Q: What is the target?

A: It is methylated-DNA--protein-cysteine methyltransferase, a DNA repair protein, from Alphaproteobacteria; the sequence may cover just one domain. The binder is a nanobody.

Q: These are the starting sequences, each numbered sequentially, without antibody numbering.

Target: MSQLSLHSPLGPLTLSEDEGAIVALDWGWGRDQSETPLLVRARDMLERYFDGEAENFDLPLAPFGTAYRQRVWSALRDIPYGSTTNYKKLAEIAGGSARSIGGAMATNPIPILIPCHRVLGSRGLGGYSGEGGLDDKEFLLGLEQQRHEA

Nanobody: QVQLVESGGGLVQAGGSLRLSCAASGRTFRTVFIGWFRQAPGKEREFVAAILWRAGDTYYADSVKGRFTISRDNAKNTVYLQMNSLKPEDTAVYYCAALHRVRGIDDPEKYAYWGQGTQVTVSS

Folding the sequences together gives this model.
């Protein structure tokens, strides 16, 4: 397993790779740093994303989880940059209920690249599993809405 | 689209302290870092310290580590530079600046927005 860290507006982040796929994104600066071709590509994409560029993160991802959770995370990857969906629509695609969708999103091992921040609750933002909670979700949504720079 | 206004500069004896403020206004959503730079007469601008605007992580030049502290007051959109144990070589115009990129915290050419500067003079 190899790691590479980067700075972001959300604080330091660490990407982890195993067997040619990204397996985790965690908050914090990692103890090991390895510039594998995949990790460098992923870091560069994230840096462009945080610089305000549209990125769909066409990267090999291998999140560890149950078969159901993997279906939810796969459905999340289909939500385009700058778009949102809700728990009901996601449940229609992946199966389950609002509660089981919430559980899958709370356990997302590769946040941002698997864009659970793009799923809204019925009365607003809903939850978010990132270290900064709803503040981080609000930031990510705002970034993707191309806040006017003029 | 980001306006930065420094304050708090002045004359102080060696060993003394000053606190600089940098009030940010305008469209700070894209701001990644607020940094402090300084420029002594005849010298280039030199990195002093930076703070992640949103996350609050801090970075310092070696020459000021342990003496200077950068911080942010979220309610006031203001970044502070607490300067302790001041030395005559700290004499300079101090600038705050905003970086809208995730790399280049110590490179003044990467900073898009700058304040007007505030003079700090440390007498022996």
């Amino acid at each position: 397993m190899s790691q590479l860290s980067l700075h972001s507006p959300l604080g330091p982040l660490t990407l982890s790779e195993d067997e040619g796929a990204i397996v985790a994104l965690d908050w914090g600066w990692g103890r090991d740093q390895s510039e594998t071709p995949l990790l460098v590509r992923a870091r560069d994409m994230l840096e462009r994303y945080f610089d305000g560029e549209a990125e769909n993160f066409d990267l090999p991802l291998a999140p560890f989880g149950t078969a159901y959770r993997q279906r939810v995370w796969s459905a999340l990857r289909d939500i385009p940059y700058g778009s949102t969906t809700n728990y009901k629509k996601l449940a229609e695609i992946a199966g389950g209920s609002a509660r089981s969708i919430g559980g899958a999103m709370a356990t997302n091992p590769i946040p941002i690249l698997i864009p659970c921040h793009r799923v809204l609750g019925s009365r607003g933002l809903g939850g978010y599993s990132g270290e900064g909670g709803l503040d981080d979700k609000e930031f990510l949504l705002g970034l993707e809405q191309q806040r006017h720079e003029a | 689209q980001v306006q930065l206004v420094e304050s708090g500069g002045g004359l102080v004896q060696a060993g003394g302290s000053l606190r600089l403020s940098c009030a940010a206004s305008g469209r700070t959503f894209r701001t990644v870092f607020i940094g402090w730079f300084r420029q002594a007469p005849g010298k280039e601008r030199e990195f002093v310290a930076a703070i992640l605007w949103r996350a609050g992580d801090t970075y310092y030049a070696d020459s000021v580590k342990g003496r200077f502290t950068i911080s942010r007051d979220n309610a006031k959109n203001t970044v502070y530079l607490q300067m302790n144990s001041l030395k005559p070589e700290d004499t300079a115009v101090y600038y705050c600046a905003a970086l809208h990129r995730v790399r280049g915290i110590d490179d003044p050419e990467k900073y898009a927005y700058w304040g007007q500067g505030t003079q700090v003079t440390v007498s022996s």

Where do they meet?

A: The target's site includes a strand and loop at H7 to P12, a helical stretch from R43 to D51, and the region from D135 to the tail at A150. The nanobody approaches with all three CDR loops. Every structure and outcome here is a model's prediction, and none is an experimental measurement.

Q: The first step is D57→N + R101→E + R103→H. The binder's D57 grazes target G11 and P12, R101 grazes D51, and R103 forms a salt bridge with E47, near the like-charged R43. What happens?

A: The variant comes out behind in the prediction, with no reliable placement on the target. Removing positive charge and adding negative charge beside an acidic helix may be the trouble, but the swaps cannot be judged separately.

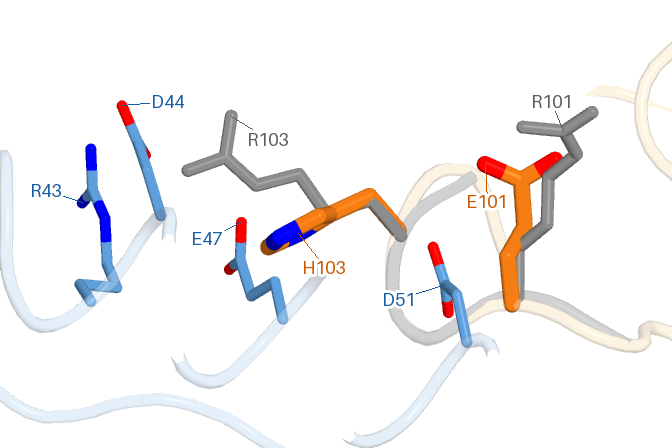
R103→H and R101→E are laid onto the earlier pose near target R43, D44, E47 and D51, with old side chains gray, new ones orange and target residues blue. Dashes in these pictures mark polar contacts in a single prediction; only those that persist from model to model count as bonds in the text.

Q: Next is F29→S, in CDR1. The binder's phenylalanine rests against target F139, G142 and L143.

A: This falls behind the baseline, the best design so far, and the model finds no dependable pose. Serine is probably too small and polar to cover that hydrophobic patch, a contact this version of the binder seems to need.

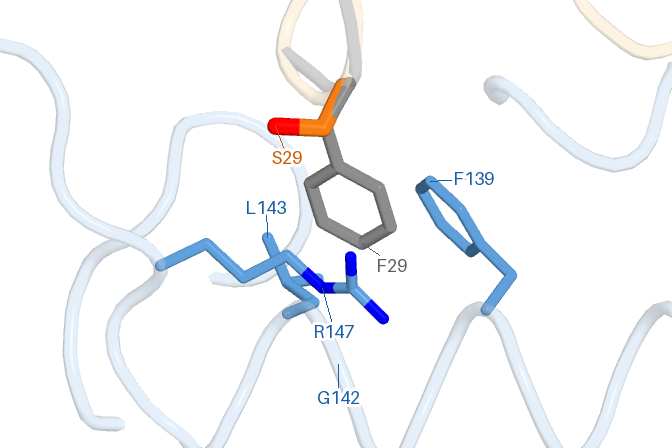
F29→S is laid onto the earlier pose beside target F139, G142, L143 and R147.

Q: What about R27→N? That CDR1 arginine only brushes the target's tail at H148, E149 and A150.

A: It comes out ahead in the prediction and becomes the baseline. Asparagine brushes the same residues, while elsewhere the binder's F33 gains contact with target H7. The local contacts do not explain the gain, though the loop may settle differently.

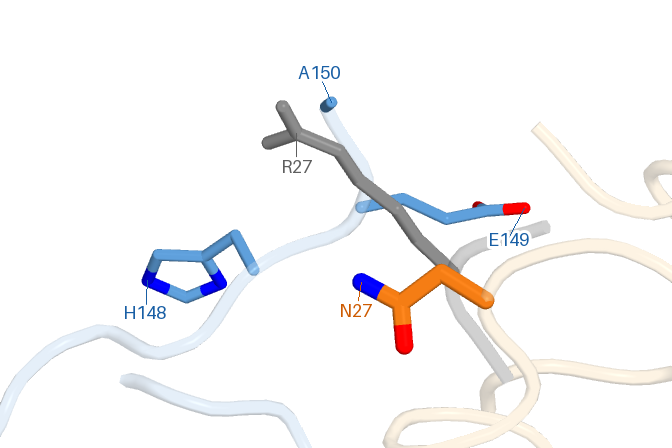
R27→N is shown with target H148, E149 and A150.

Q: Then comes F29→Y + L52→I + Y113→D. The binder's F29 now lies against target F139, G142, L143 and R147. L52, in CDR2, skims S8 and G11, and Y113 has no lasting contact.

A: The prediction puts this set ahead, and all three swaps carry forward. Y29 hydrogen-bonds to the backbone of target F139 and L143 and leans on F139, G142 and H148. I52 fits against P9 and G11, the binder's D57 meets P12, and D113 stays clear of the target. Tyrosine plausibly helps by keeping the ring and adding a hydroxyl, but no swap can take sole credit.

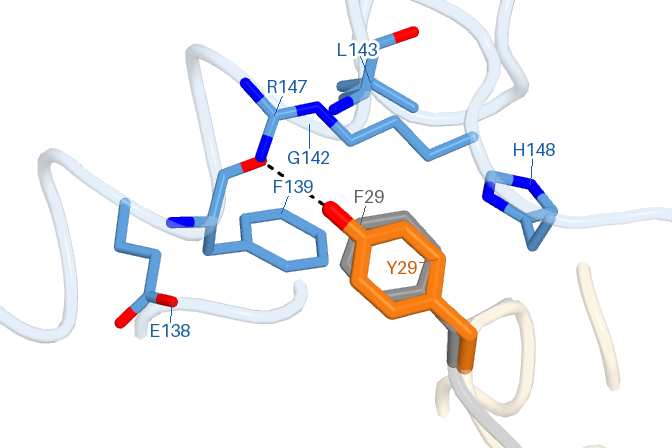
F29→Y is shown among target E138, F139, G142, L143, R147 and H148.

Q: How about Y29→K + Y59→P + R101→G? The binder's Y29 has those ring and backbone contacts, Y59 hydrogen-bonds to and rests on target H7, and R101 lightly touches D51.

A: It comes out far behind, without a credible pose. Aromatic contacts disappear on both sides of the site, and proline and glycine may also disturb the binder's backbone. Any of these could contribute.

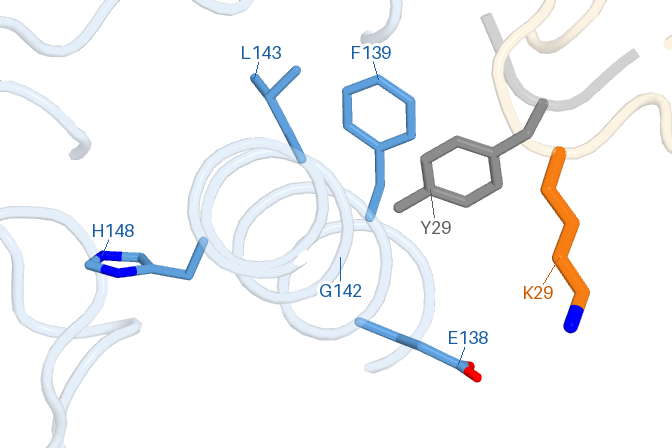
Y29→K is shown with target E138, F139, G142, L143 and H148.

Q: The next step is Y29→Q + R54→H + R103→G, with Y29 as before. The binder's R54, in CDR2, lies against target P9 and F139, hydrogen-bonds to the D135 backbone and forms a salt bridge with D136. R103 pairs with D44 and E47.

A: In the prediction this lands far behind, and no pose is trustworthy. Losing the ring along with the arginines that face acidic residues probably removes too much at once.

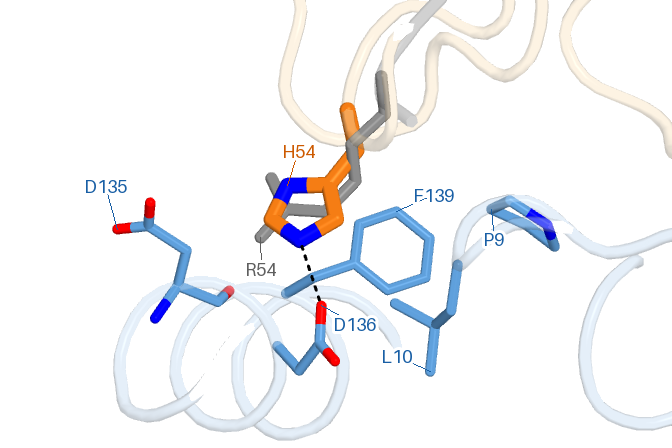
R54→H is shown near target P9, L10, D135, D136 and F139.

Q: And Y59→F alone? The binder's tyrosine meets target H7 with both its ring and a hydrogen bond.

A: The variant comes out behind. F59 still rests on H7, but the hydrogen bond is gone. So are the contacts of binder F33 with H7, I52 with G11, and A55 with L10. The hydroxyl likely helps align the neighboring binder residues along this stretch of the target.

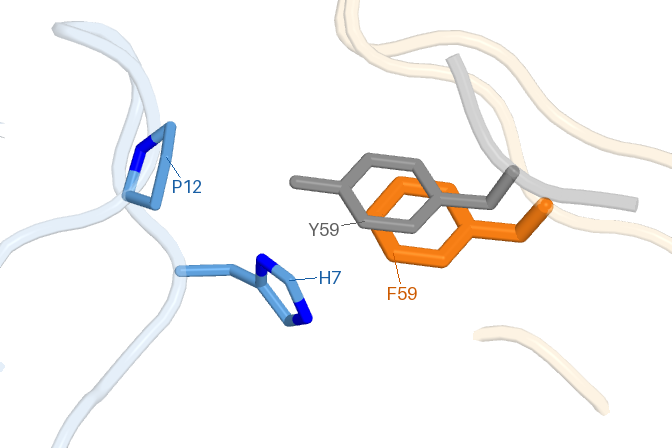
Y59→F is shown beside target H7 and P12.

Q: What does R54→F do? The binder's arginine touches target P9 and F139 and makes polar links to D135 and D136.

A: The prediction places it far behind, with no convincing pose. A ring might suit P9 and F139, but phenylalanine can supply neither the hydrogen bond nor the charge, which may be why it struggles.

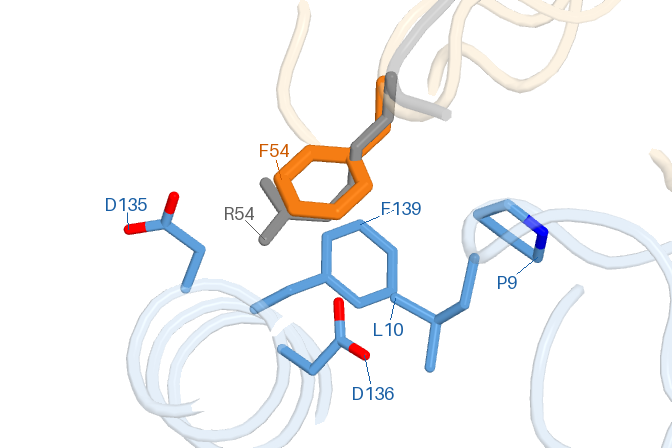
R54→F is shown among target P9, L10, D135, D136 and F139.

Q: R54→Y replaces the same arginine, with the same contacts, by a ring bearing a hydroxyl. How does that fare?

A: It too comes out far behind, and its placement is uncertain. A hydrogen-bond donor on a rigid, neutral ring apparently cannot stand in for a long, flexible, positive side chain.

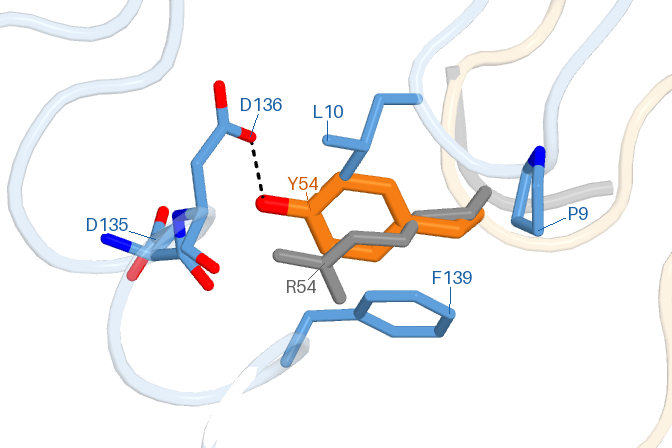
R54→Y is shown with target P9, L10, D135, D136 and F139.

Q: Now D57→L, in CDR2, where the binder's aspartate sits against target P12.

A: Leucine finishes far behind in the prediction, with no reliable pose. A hydrophobic residue beside proline sounds reasonable, so the contacts do not explain this. Aspartate may help shape the binder's own loop.

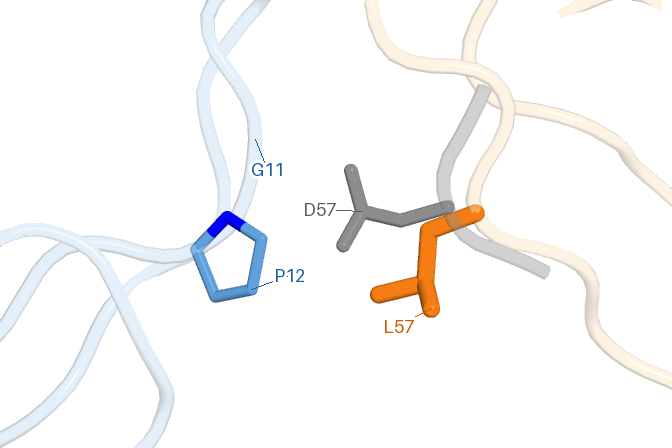
D57→L is shown next to target G11 and P12.

Q: What about R54→Q? The binder's arginine still spans target P9, F139, D135 and D136.

A: Far behind the baseline is where it comes out, again without a settled pose. Glutamine is flexible and polar, but shorter and uncharged. Together with the aromatic swaps, this suggests that arginine's reach, charge or both matter here.

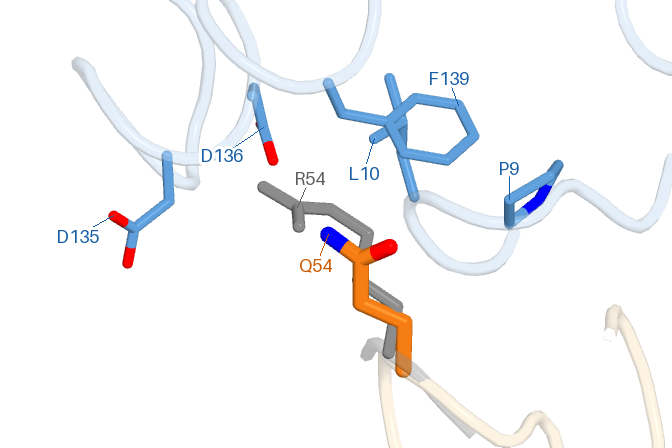
R54→Q is shown near target P9, L10, D135, D136 and F139.

Q: The next swap is I52→N. The binder's isoleucine nestles against target P9 and G11.

A: This comes out far ahead in the prediction and becomes the baseline. N52 hydrogen-bonds to the backbone of target S8. The binder's N27 gains a hydrogen bond to the H148 backbone, V102 meets S8, and I105 meets H7. R54 keeps P9 and F139 but no longer shows its links to D135 and D136. The target loop's exposed backbone probably suits a small polar partner, letting the whole binder seat better.

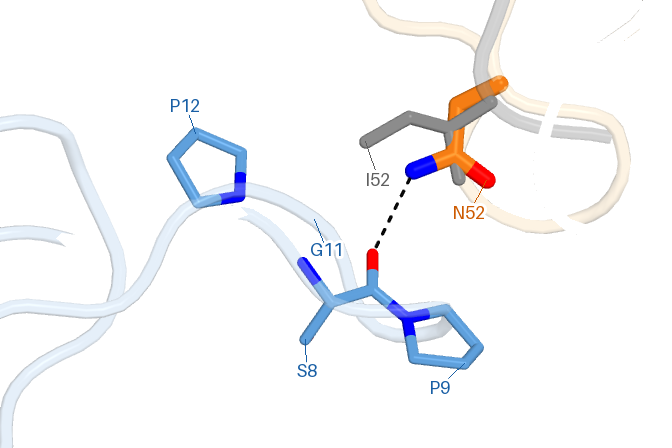
I52→N is shown with target S8, P9, G11 and P12.

Q: Then Y29→S + R30→S + R54→V. The binder's Y29 still meets target F139, G142, L143 and H148. R30 hydrogen-bonds to the D51 backbone and rests on H148, and R54 lies against P9 and F139.

A: The combination drops far behind, and the model cannot place it with confidence. Shortening all these side chains probably strips too much from the surface around F139 and H148, though this step alone cannot assign blame.

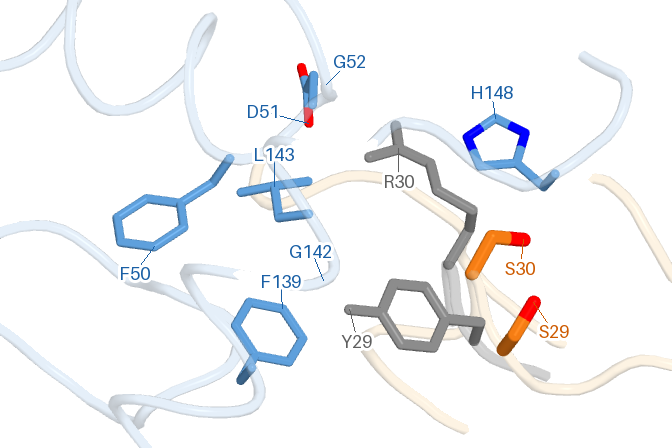
Y29→S and R30→S are shown near target D51, F139, G142, L143 and H148.

Q: How does R103→K do? This CDR3 arginine lies along target E47 and forms salt bridges with it and D44, close to R43.

A: It comes out about level in the prediction, so the baseline keeps arginine. K103 touches E47 without the salt bridges. Those particular pairings seem dispensable, though a positive charge near the acidic helix may still help.

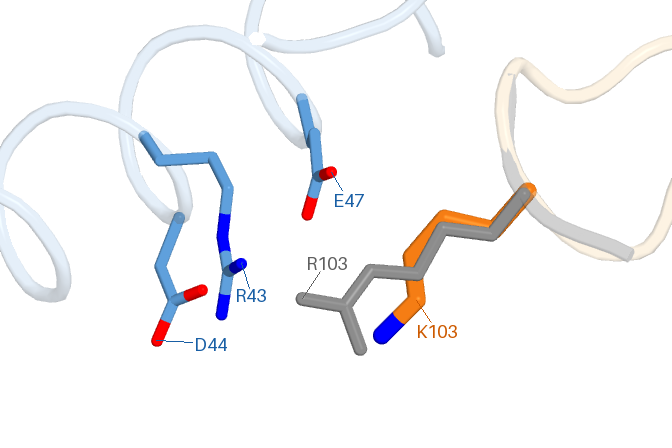
R103→K is shown beside target R43, D44 and E47.

Q: And Y29→S by itself? The binder's tyrosine hydrogen-bonds to the backbone of target F139 and L143 and touches F139, G142 and H148.

A: The prediction is roughly unchanged, and tyrosine stays. S29 makes no lasting contact, binder N27 loses its hydrogen bond to H148, and R54 loses contact with P9. Serine did harm here in the starting design, so the improved interface, perhaps through N52, appears to depend less on the ring. The setback with Y29→S + R30→S + R54→V therefore likely involves the arginine swaps, alone or together with this one.

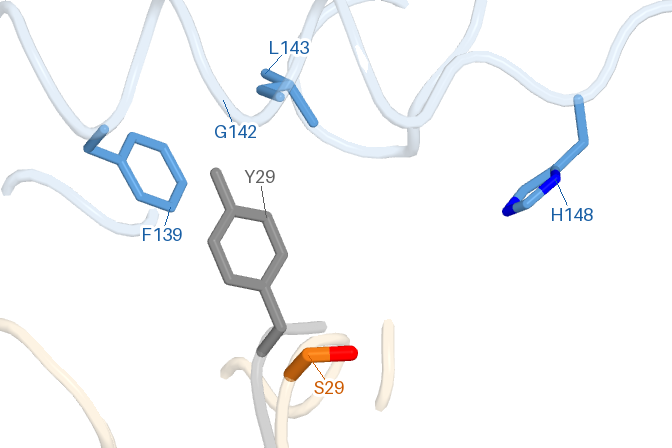
Y29→S is shown with target F139, G142, L143 and H148.

Q: Which design is best overall?

A: It is the one carrying R27→N + F29→Y + L52→N + Y113→D, with position 52 changed by way of isoleucine. It comes out far ahead of the start in the prediction, with a confidently modelled interface.

Final nanobody: QVQLVESGGGLVQAGGSLRLSCAASGNTYRTVFIGWFRQAPGKEREFVAAINWRAGDTYYADSVKGRFTISRDNAKNTVYLQMNSLKPEDTAVYYCAALHRVRGIDDPEKYADWGQGTQVTVSS

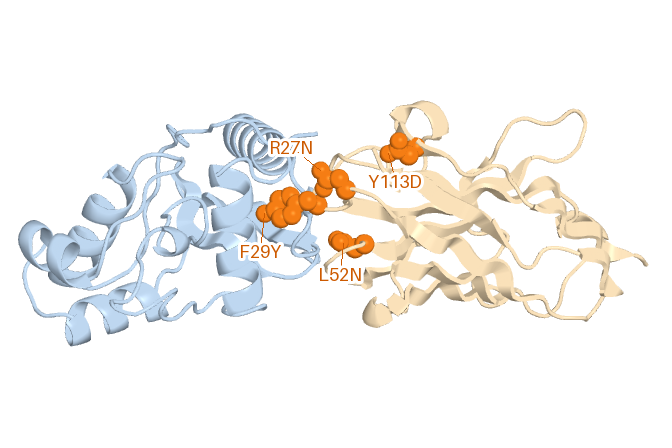
The final complex shows the target in pale blue, the binder in pale orange, and side chains that differ from the start as orange spheres.

Q: So what does this target want from a binder?

A: Along target H7 to P12, the predictions favor well-placed hydrogen bonds: a small amide at binder position 52 for the S8 backbone, and tyrosine at 59 for H7. The binder's V32, F33, A55, V102 and I105 supply nonpolar contact around them. Arginine is favored at 54, beside target P9 and F139, and aspartate at 57, beside P12.

Toward the target's tail, they favor asparagine over arginine at binder position 27. An aromatic residue at 29 covers the F139 patch, though it matters less in the improved interface. Facing the acidic helix, arginine and lysine do about equally well at 103.

The predictions argue against aromatic rings or glutamine at 54, leucine at 57, removing the hydroxyl at 59, and stripping several long or aromatic contact residues at once.